# Editing an antibody Fv against a YdhG-like protein from Bremerella

The binder covers a surface of loops and short strands on a YdhG-like domain-containing protein from Bremerella. Exposed aromatic rings lie across this surface, with basic side chains and a polar loop nearby. Nothing here comes from a measurement: all structures and binding effects are predicted.

Target sequence: MGNRRPSGVFSPKDLLADFPLSVRDTAQSLRKLVKEAVPDVREKAYPGWRIIGYRQSFYFAFIQPKADHVRLGFQWGTRLPDEEGLLEGEELSHIRYVPFESALDIPVDSITRLVQYASCHK

Starting Fv: VH: EVQLQQSGVELVRAGSSVKMSCKASGYTFTEYAYNWVKQRPGQGLEWIGYNNPIFELLAYNEKFKGKTTLTVDKSSSTAYMQLRSLTSEDSAVYFCARTDFDLDGDVMDYWGQGTTLTVSS VL: DIQMTQIPSSLSASLGDRVSISCRASQDIYKYLNWYQQKPDGTIKLLIYFASNLHSGVPSRFSGSGSGTDYSLTISNLEQEDIATYFCQQNFGQVPTFGGGTKLEIK

Computed backbone of the complex, before any changes:
Amino acid sequence: MGNRRPSGVFSPKDLLADFPLSVRDTAQSLRKLVKEAVPDVREKAYPGWRIIGYRQSFYFAFIQPKADHVRLGFQWGTRLPDEEGLLEGEELSHIRYVPFESALDIPVDSITRLVQYASCHK
Amino acid sequence: EVQLQQSGVELVRAGSSVKMSCKASGYTFTEYAYNWVKQRPGQGLEWIGYNNPIFELLAYNEKFKGKTTLTVDKSSSTAYMQLRSLTSEDSAVYFCARTDFDLDGDVMDYWGQGTTLTVSS
Amino acid sequence: DIQMTQIPSSLSASLGDRVSISCRASQDIYKYLNWYQQKPDGTIKLLIYFASNLHSGVPSRFSGSGSGTDYSLTISNLEQEDIATYFCQQNFGQVPTFGGGTKLEIK
Repeated sequence: MGNRRPSGVFSPKDLLADFPLSVRDTAQSLRKLVKEAVPDVREKAYPGWRIIGYRQSFYFAFIQPKADHVRLGFQWGTRLPDEEGLLEGEELSHIRYVPFESALDIPVDSITRLVQYASCHK
Repeated sequence: EVQLQQSGVELVRAGSSVKMSCKASGYTFTEYAYNWVKQRPGQGLEWIGYNNPIFELLAYNEKFKGKTTLTVDKSSSTAYMQLRSLTSEDSAVYFCARTDFDLDGDVMDYWGQGTTLTVSS
Repeated sequence: DIQMTQIPSSLSASLGDRVSISCRASQDIYKYLNWYQQKPDGTIKLLIYFASNLHSGVPSRFSGSGSGTDYSLTISNLEQEDIATYFCQQNFGQVPTFGGGTKLEIK
């Protein structure tokens, strides 16, 4: 049955290890935020795509680390209420995202509400 | 049933361009990514790139940048690959394959039948 | 790019035999290793994904194992329809890469 732990399961932390510390810290803060906002969420790292995906009944969000910032993306971002004007990505057809250069830049209450709304609305 | 139907055999002159198609059926086109793979006669497989409608991403193997353009047409459920400035080294069979994100390993679970390209001088 | 070393390059065996094909990655690929079968007519099908999972419709005589850098495909009770070329492929790196292939023939 399955492999004995030869190298372990590839995780979001494994994906983030290739990124600068500030990017890792920001992404880890966003991971915590998403999991607290949607406690039953399924999280998966996609090493080839270099993203961390989030789903319940459907794919609704992802974290995309970059060289100097992190994007929190929403699969159906055009359908999200954005009263504070946080969403970027108007050149994209259905995805919208919020970029963060630091964990300190995350408006936790606002992002939590976006994540919760996105998890329920396709 | 899941099918990827590729366009037919191509015989073209060196220096020209060709555009191949990969038509999907039996599933929701925009929920998968589309890879292109090259196989020269008697040789192995080389990944060219993908077009990913899910995350609205394109990626190319650096070896094929400038040679290829990958597009999708969501309304016809068709992925396309254009090759330009053709030489005899482009003569190969070209496969499309979809990435299934539901299976562990983000695997290319279904492949088209291949399009044979022959470039004449 | 992650290099995939696949051995042997060719293999001759008898019906009913058990054969194994080896694939080694140049770095840890965390079981992001797939096996494909290319029939003589050129068609390609997935056999094994994530090192050891059988794809739908694949006979149970096919099995995969391995982790880290070393992986194998085993075909038990070899049948005539198993005449094909087999490729391993890693999908851990940003550029998926394939092994050189193993051409299986029945003697």

Heavy-chain residues carry the prefix H:, light-chain residues carry L:, and unprefixed residues belong to the target. Numbering runs sequentially along each chain and follows no antibody scheme.

In the starting model, CDR-H2 meets the target's L92–I95 loop and reaches I51 and F62. CDR-H3 lies along K44, Y46 and R55, and both heavy-chain loops touch W49. The light chain covers F10 and P47. This design is the current lead as the trials begin.

## The target surface from F10 to W49

Trial 1 combines Y to F at position L:32 with F to H at position L:92. Put simply, the pair is predicted to make this binder stick far less tightly. In the current lead, both rings rest against F10 and P47, whereas the variant has no reliable docked arrangement. One edit removes a hydroxyl, and the other puts a smaller, more polar ring beside a nonpolar patch. Either could be responsible, and both are dropped.

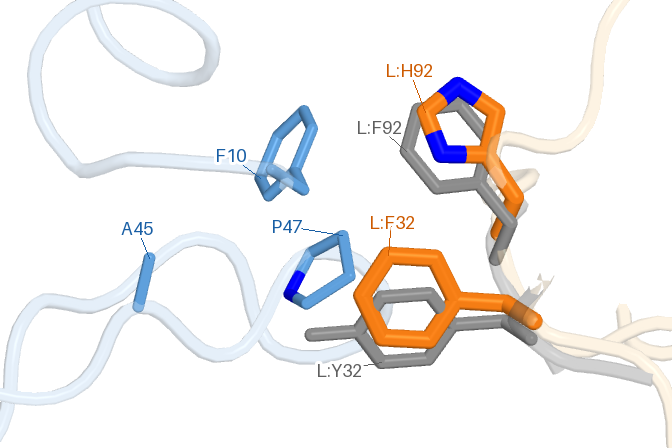
Y to F at L:32 and F to H at L:92, overlaid on the earlier pose near F10, A45 and P47, with old side chains gray, new ones orange and target residues blue. In every panel, a dashed line is a polar contact in that particular model; the text counts only contacts that most of the models share.

Trial 2 is F to W at position H:101, and its predicted effect on binding is roughly null. The phenylalanine in this CDR-H3 position contacts Y46 and W49, and its backbone hydrogen-bonds to K44. Tryptophan keeps the ring contacts and reaches Y59, but loses the hydrogen bond. Nearby, the K44 salt bridge passes from H:D106 to H:D104, and H:D106 trades Y46 for W49, while L:Y30 picks up G8. Gains and losses appear to cancel, so H:F101 stays.

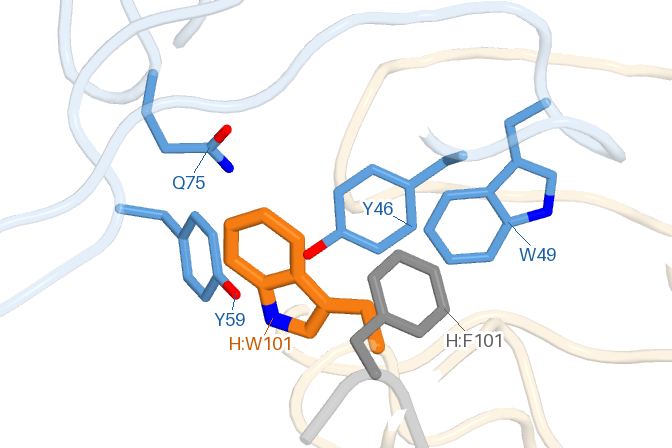
F to W at H:101, with target Y46, W49, Y59 and Q75.

In trial 3, D to G at position H:104 and G to P at position L:93, when compared with the current lead, produce much looser predicted binding. H:D104 only grazes K44, and L:G93 only grazes G48, so these contacts do not explain why the variant fails to dock convincingly. Glycine loosens a backbone and proline restricts it, which suggests a change in the shape of one or both loops. Neither edit is kept.

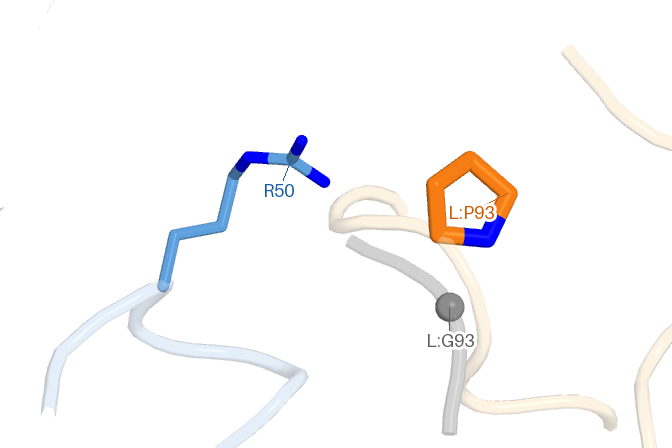
G to P at L:93, with target R50.

## The target's L92–I95 loop and F10–P47 patch

Let's talk about trial 4, E to L at position H:56. It is predicted to hurt binding. The glutamate in CDR-H2 nestles against L92, S93, H94 and I95. It hydrogen-bonds to the backbone of S93, H94 and I95, and also to the side chains of S93 and H94. Leucine offers nonpolar bulk but cannot make these bonds, which probably explains why the model finds no dependable pose. The current lead is unchanged.

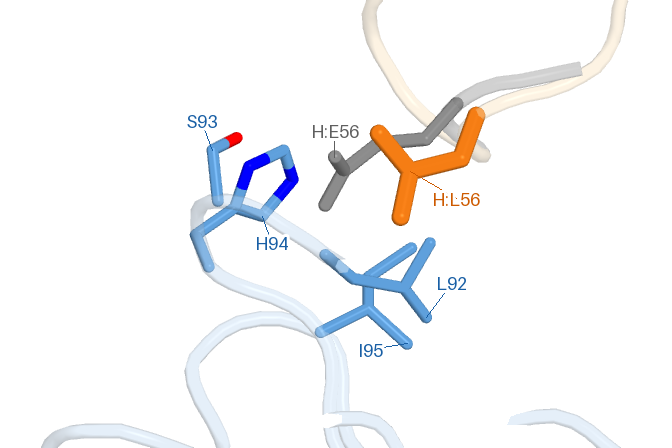
E to L at H:56, overlaid on the earlier pose beside target L92, S93, H94 and I95.

Trial 5 makes the edit Y to E at position L:32. Due to this edit, the modelled interaction is severely undermined. The tyrosine in CDR-L1 lays a broad ring against F10 and P47, and with glutamate the placement of the binder becomes uncertain. A carboxylate is costly to strip of water, and neither target side chain can pair with its charge. L:Y32 stays.

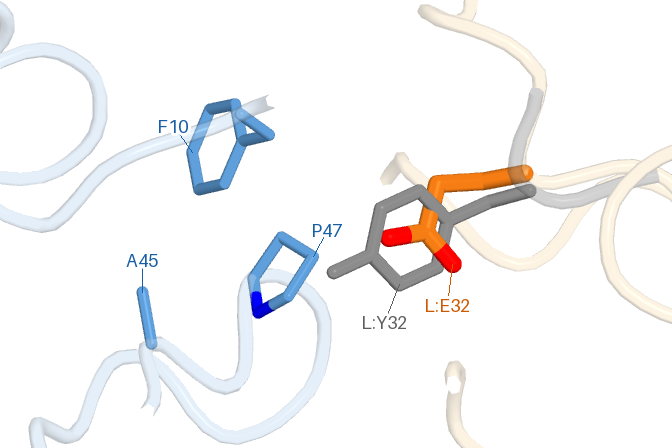
Y to E at L:32, overlaid on the earlier pose beside target F10, A45 and P47.

Trial 6 is E to S at position H:56. Put simply, it is expected to make the binder hold the target far less tightly. The glutamate's network with the L92–I95 loop gives way to a model with no trustworthy pose. Serine can form hydrogen bonds, but it is uncharged and probably too short to reach the same partners. Polarity alone seems insufficient, and the edit is discarded.

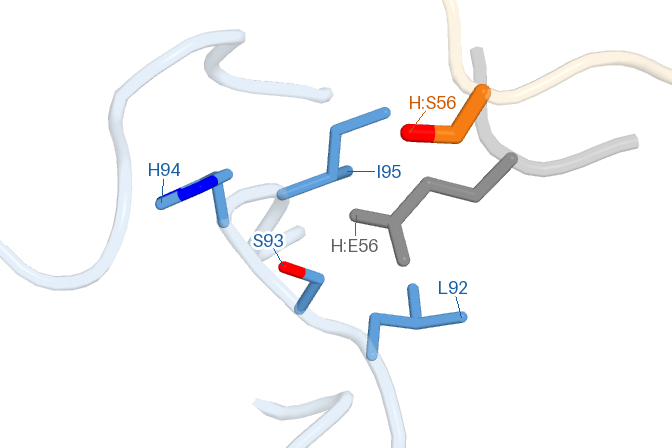
E to S at H:56, with target L92, S93, H94 and I95.

For trial 7, E to G at position H:56 with Y to D at position L:32, the computed effect on binding is strongly unfavorable. No convincing complex emerges. Glycine leaves no side chain to engage the L92–I95 loop, and aspartate puts a charge where a ring meets F10 and P47. Both edits resemble earlier losses, but their shares cannot be separated. Neither is carried forward.

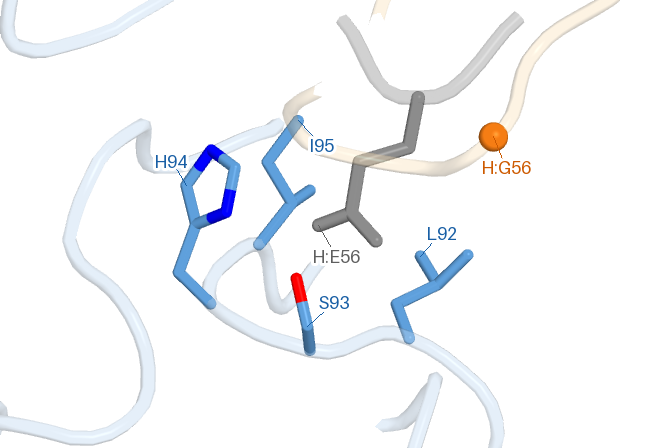
E to G at H:56, overlaid on the earlier pose beside target L92, S93, H94 and I95.

In trial 8, Y to M at position L:32 produces looser predicted binding than the current lead. Methionine keeps the tyrosine's contact with P47 but loses F10. The penalty is smaller than with glutamate, which fits a patch that prefers nonpolar partners. A flexible chain still seems a poor substitute for a flat ring, and L:Y32 remains.

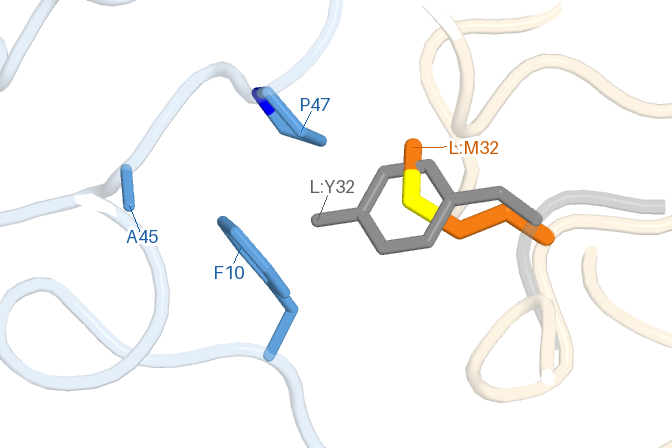
Y to M at L:32, with target F10, A45 and P47.

Consider trial 9, E to M at position H:56. It hurts binding in the prediction. Methionine still touches L92 and I95, but the glutamate's hydrogen bonds disappear. A new salt bridge from H:E31 to K122 and a contact between H:I54 and Q75 do not make up the difference. Methionine and leucine both cost less than serine, suggesting that bulk has some value here, though less than bulk with a carboxylate. H:E56 stays.

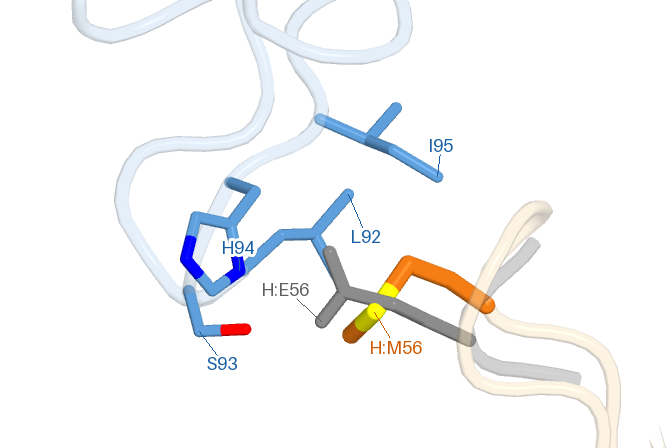
E to M at H:56, with target L92, S93, H94 and I95.

## Around target R55, Q75 and H94

With trial 10, D to E at position H:102, the modelled interaction is essentially undisturbed. Both acids form a salt bridge with R55 from CDR-H3. The long, flexible arginine can presumably accommodate either reach. With no gain from the extra methylene, the current lead keeps aspartate.

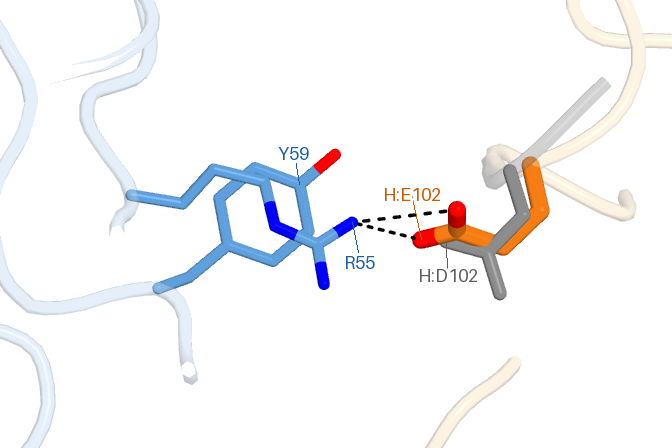
D to E at H:102, with target R55 and Y59.

Trial 11 is I to F at position H:54. Put simply, it is predicted to make this binder stick much more tightly. The isoleucine in CDR-H2 engages Q75 and H94 through backbone hydrogen bonds. Phenylalanine preserves these and adds side-chain contacts with Y59 and Q75, while neighboring H:F55 gains Y46. The ring seems to cover surface that the shorter, branched side chain leaves unused. This variant becomes the current lead.

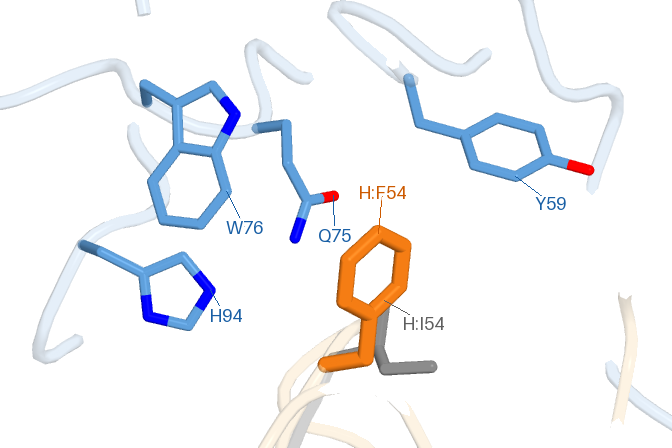
I to F at H:54, with target Y59, Q75, W76 and H94.

Trial 12 pairs E to S at position H:56 with Y to M at position L:32, and the predicted effect is strongly unfavorable. Serine merely brushes L92 and I95, without the glutamate's hydrogen bonds. Methionine touches P47, as the tyrosine does in the current lead. H:F54 also loses its backbone bond to H94, H:F55 loses Y46, and L:D28 loses its hydrogen bond to S7. Each edit was unfavorable alone, and the presence of H:F54 does not rescue the pair. Both are dropped.

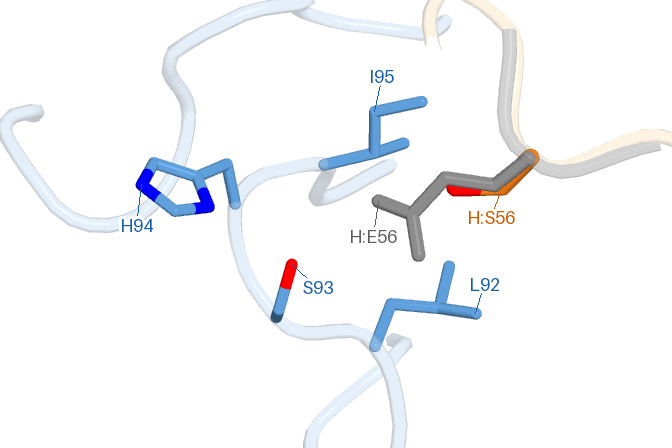
E to S at H:56, with target L92, S93, H94 and I95.

## The loops facing target K44, W49 and H94

In trial 13, L to K at position H:103 and N to S at position L:91, when compared with the current lead, produce about equivalent predicted binding. Lysine, like leucine, only skims K44. L:N91 has no consistent target contact, and serine just grazes G48. The H:F55 contact with Y46 and the H:D106 salt bridge to K44 are lost at no evident net cost. The current lead stays as it is.

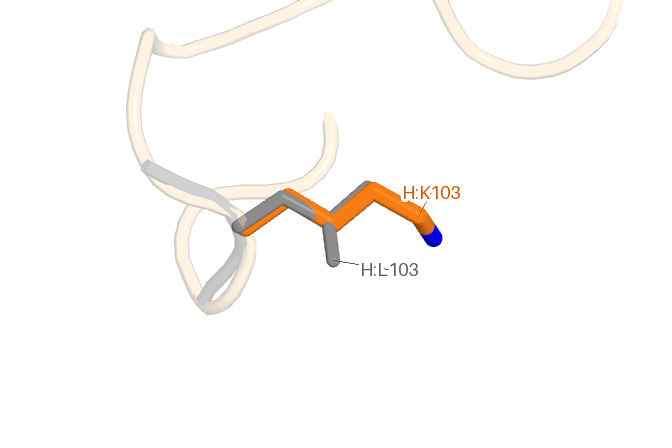
L to K at H:103, with no target residue close enough to be drawn.

Let's talk about trial 14: T to I at position H:99, F to P at position H:101, and N to S at position L:91. Together they are predicted to help binding. Isoleucine keeps the threonine's contact with W49 and offers that ring a more nonpolar surface. Proline retains the contacts with Y46 and W49 and the backbone hydrogen bond to K44, and adds a backbone bond to Y46. It may also steady CDR-H3.

Neither asparagine nor serine at L:91 touches the target consistently. Elsewhere, H:N52 gains contact with W49 and H:F55 with Q75, while H:D106 loses Y46. No single edit can take the credit, and all three enter the current lead.

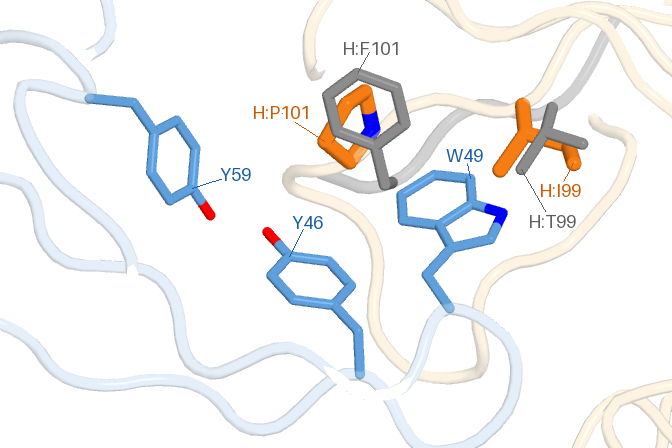
F to P at H:101 and T to I at H:99, with target Y46, W49 and Y59.

Trial 15 combines P to V at position H:53 with L to K at position H:103. Due to these edits, the predicted interaction is reinforced. Valine, like proline, makes only glancing contact with H94. Residue H:103 goes from skimming K44 to hydrogen-bonding it through the backbone, so the new bond does not use the lysine's charge. The same lysine brought no net gain with a different partner edit in trial 13. A shift in loop shape is plausible, but the cause is not isolated. Both edits are kept.

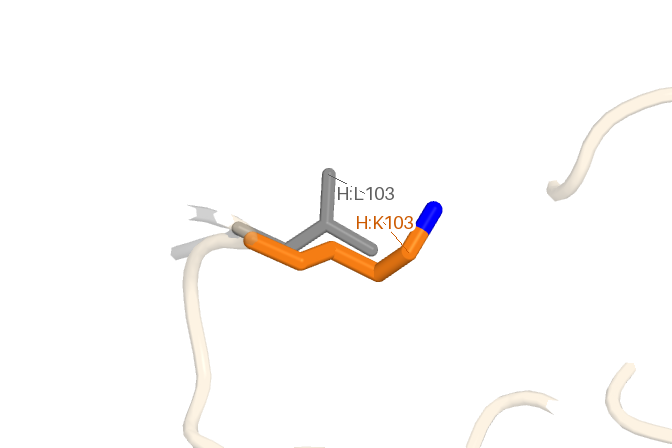
L to K at H:103, with no target residue near enough to appear.

## The whole interface

The design from trial 15 is the best overall, with a confidently modelled interface and far stronger predicted binding than the start. It carries H:V53, H:F54, H:I99, H:P101, H:K103 and L:S91.

Final Fv: VH: EVQLQQSGVELVRAGSSVKMSCKASGYTFTEYAYNWVKQRPGQGLEWIGYNNVFFELLAYNEKFKGKTTLTVDKSSSTAYMQLRSLTSEDSAVYFCARIDPDKDGDVMDYWGQGTTLTVSS VL: DIQMTQIPSSLSASLGDRVSISCRASQDIYKYLNWYQQKPDGTIKLLIYFASNLHSGVPSRFSGSGSGTDYSLTISNLEQEDIATYFCQQSFGQVPTFGGGTKLEIK

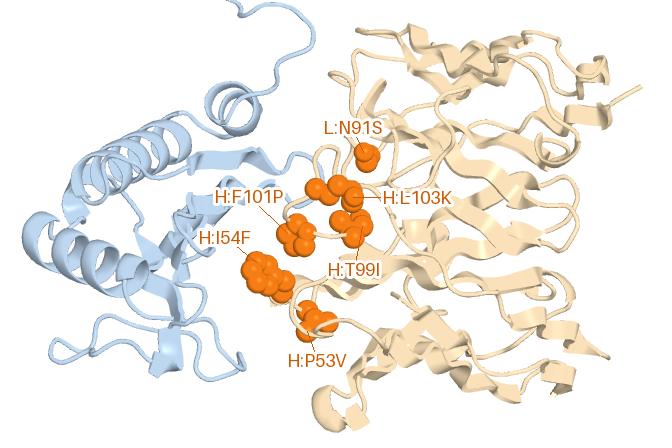
The whole final complex, with the target pale blue, the binder pale orange and side chains that differ from the start as orange spheres.

The predictions favor a glutamate at H:56, long enough to fit against the target's L92–I95 loop and able to hydrogen-bond with it. They favor phenylalanine at H:54, covering Y59 and Q75, which gives the clearest gain from a single edit. On the light chain, they favor keeping the aromatic rings of L:Y32 and L:F92 over the F10–P47 patch.

W49 sits among H:A33, H:Y50, H:N52, H:F55, H:L57, H:I99 and H:P101, a largely nonpolar surround. The last two are supported only as part of a combined edit, as are H:V53, H:K103 and L:S91. CDR-H3 meets K44 and Y46 through its backbone, and either acid at H:102 pairs with R55.

The predictions argue against short or nonpolar replacements at H:56, and against an acid or methionine at L:32. They also disfavor glycine at H:104 combined with proline at L:93, and phenylalanine at L:32 combined with histidine at L:92. A larger ring at H:101 brings no predicted benefit.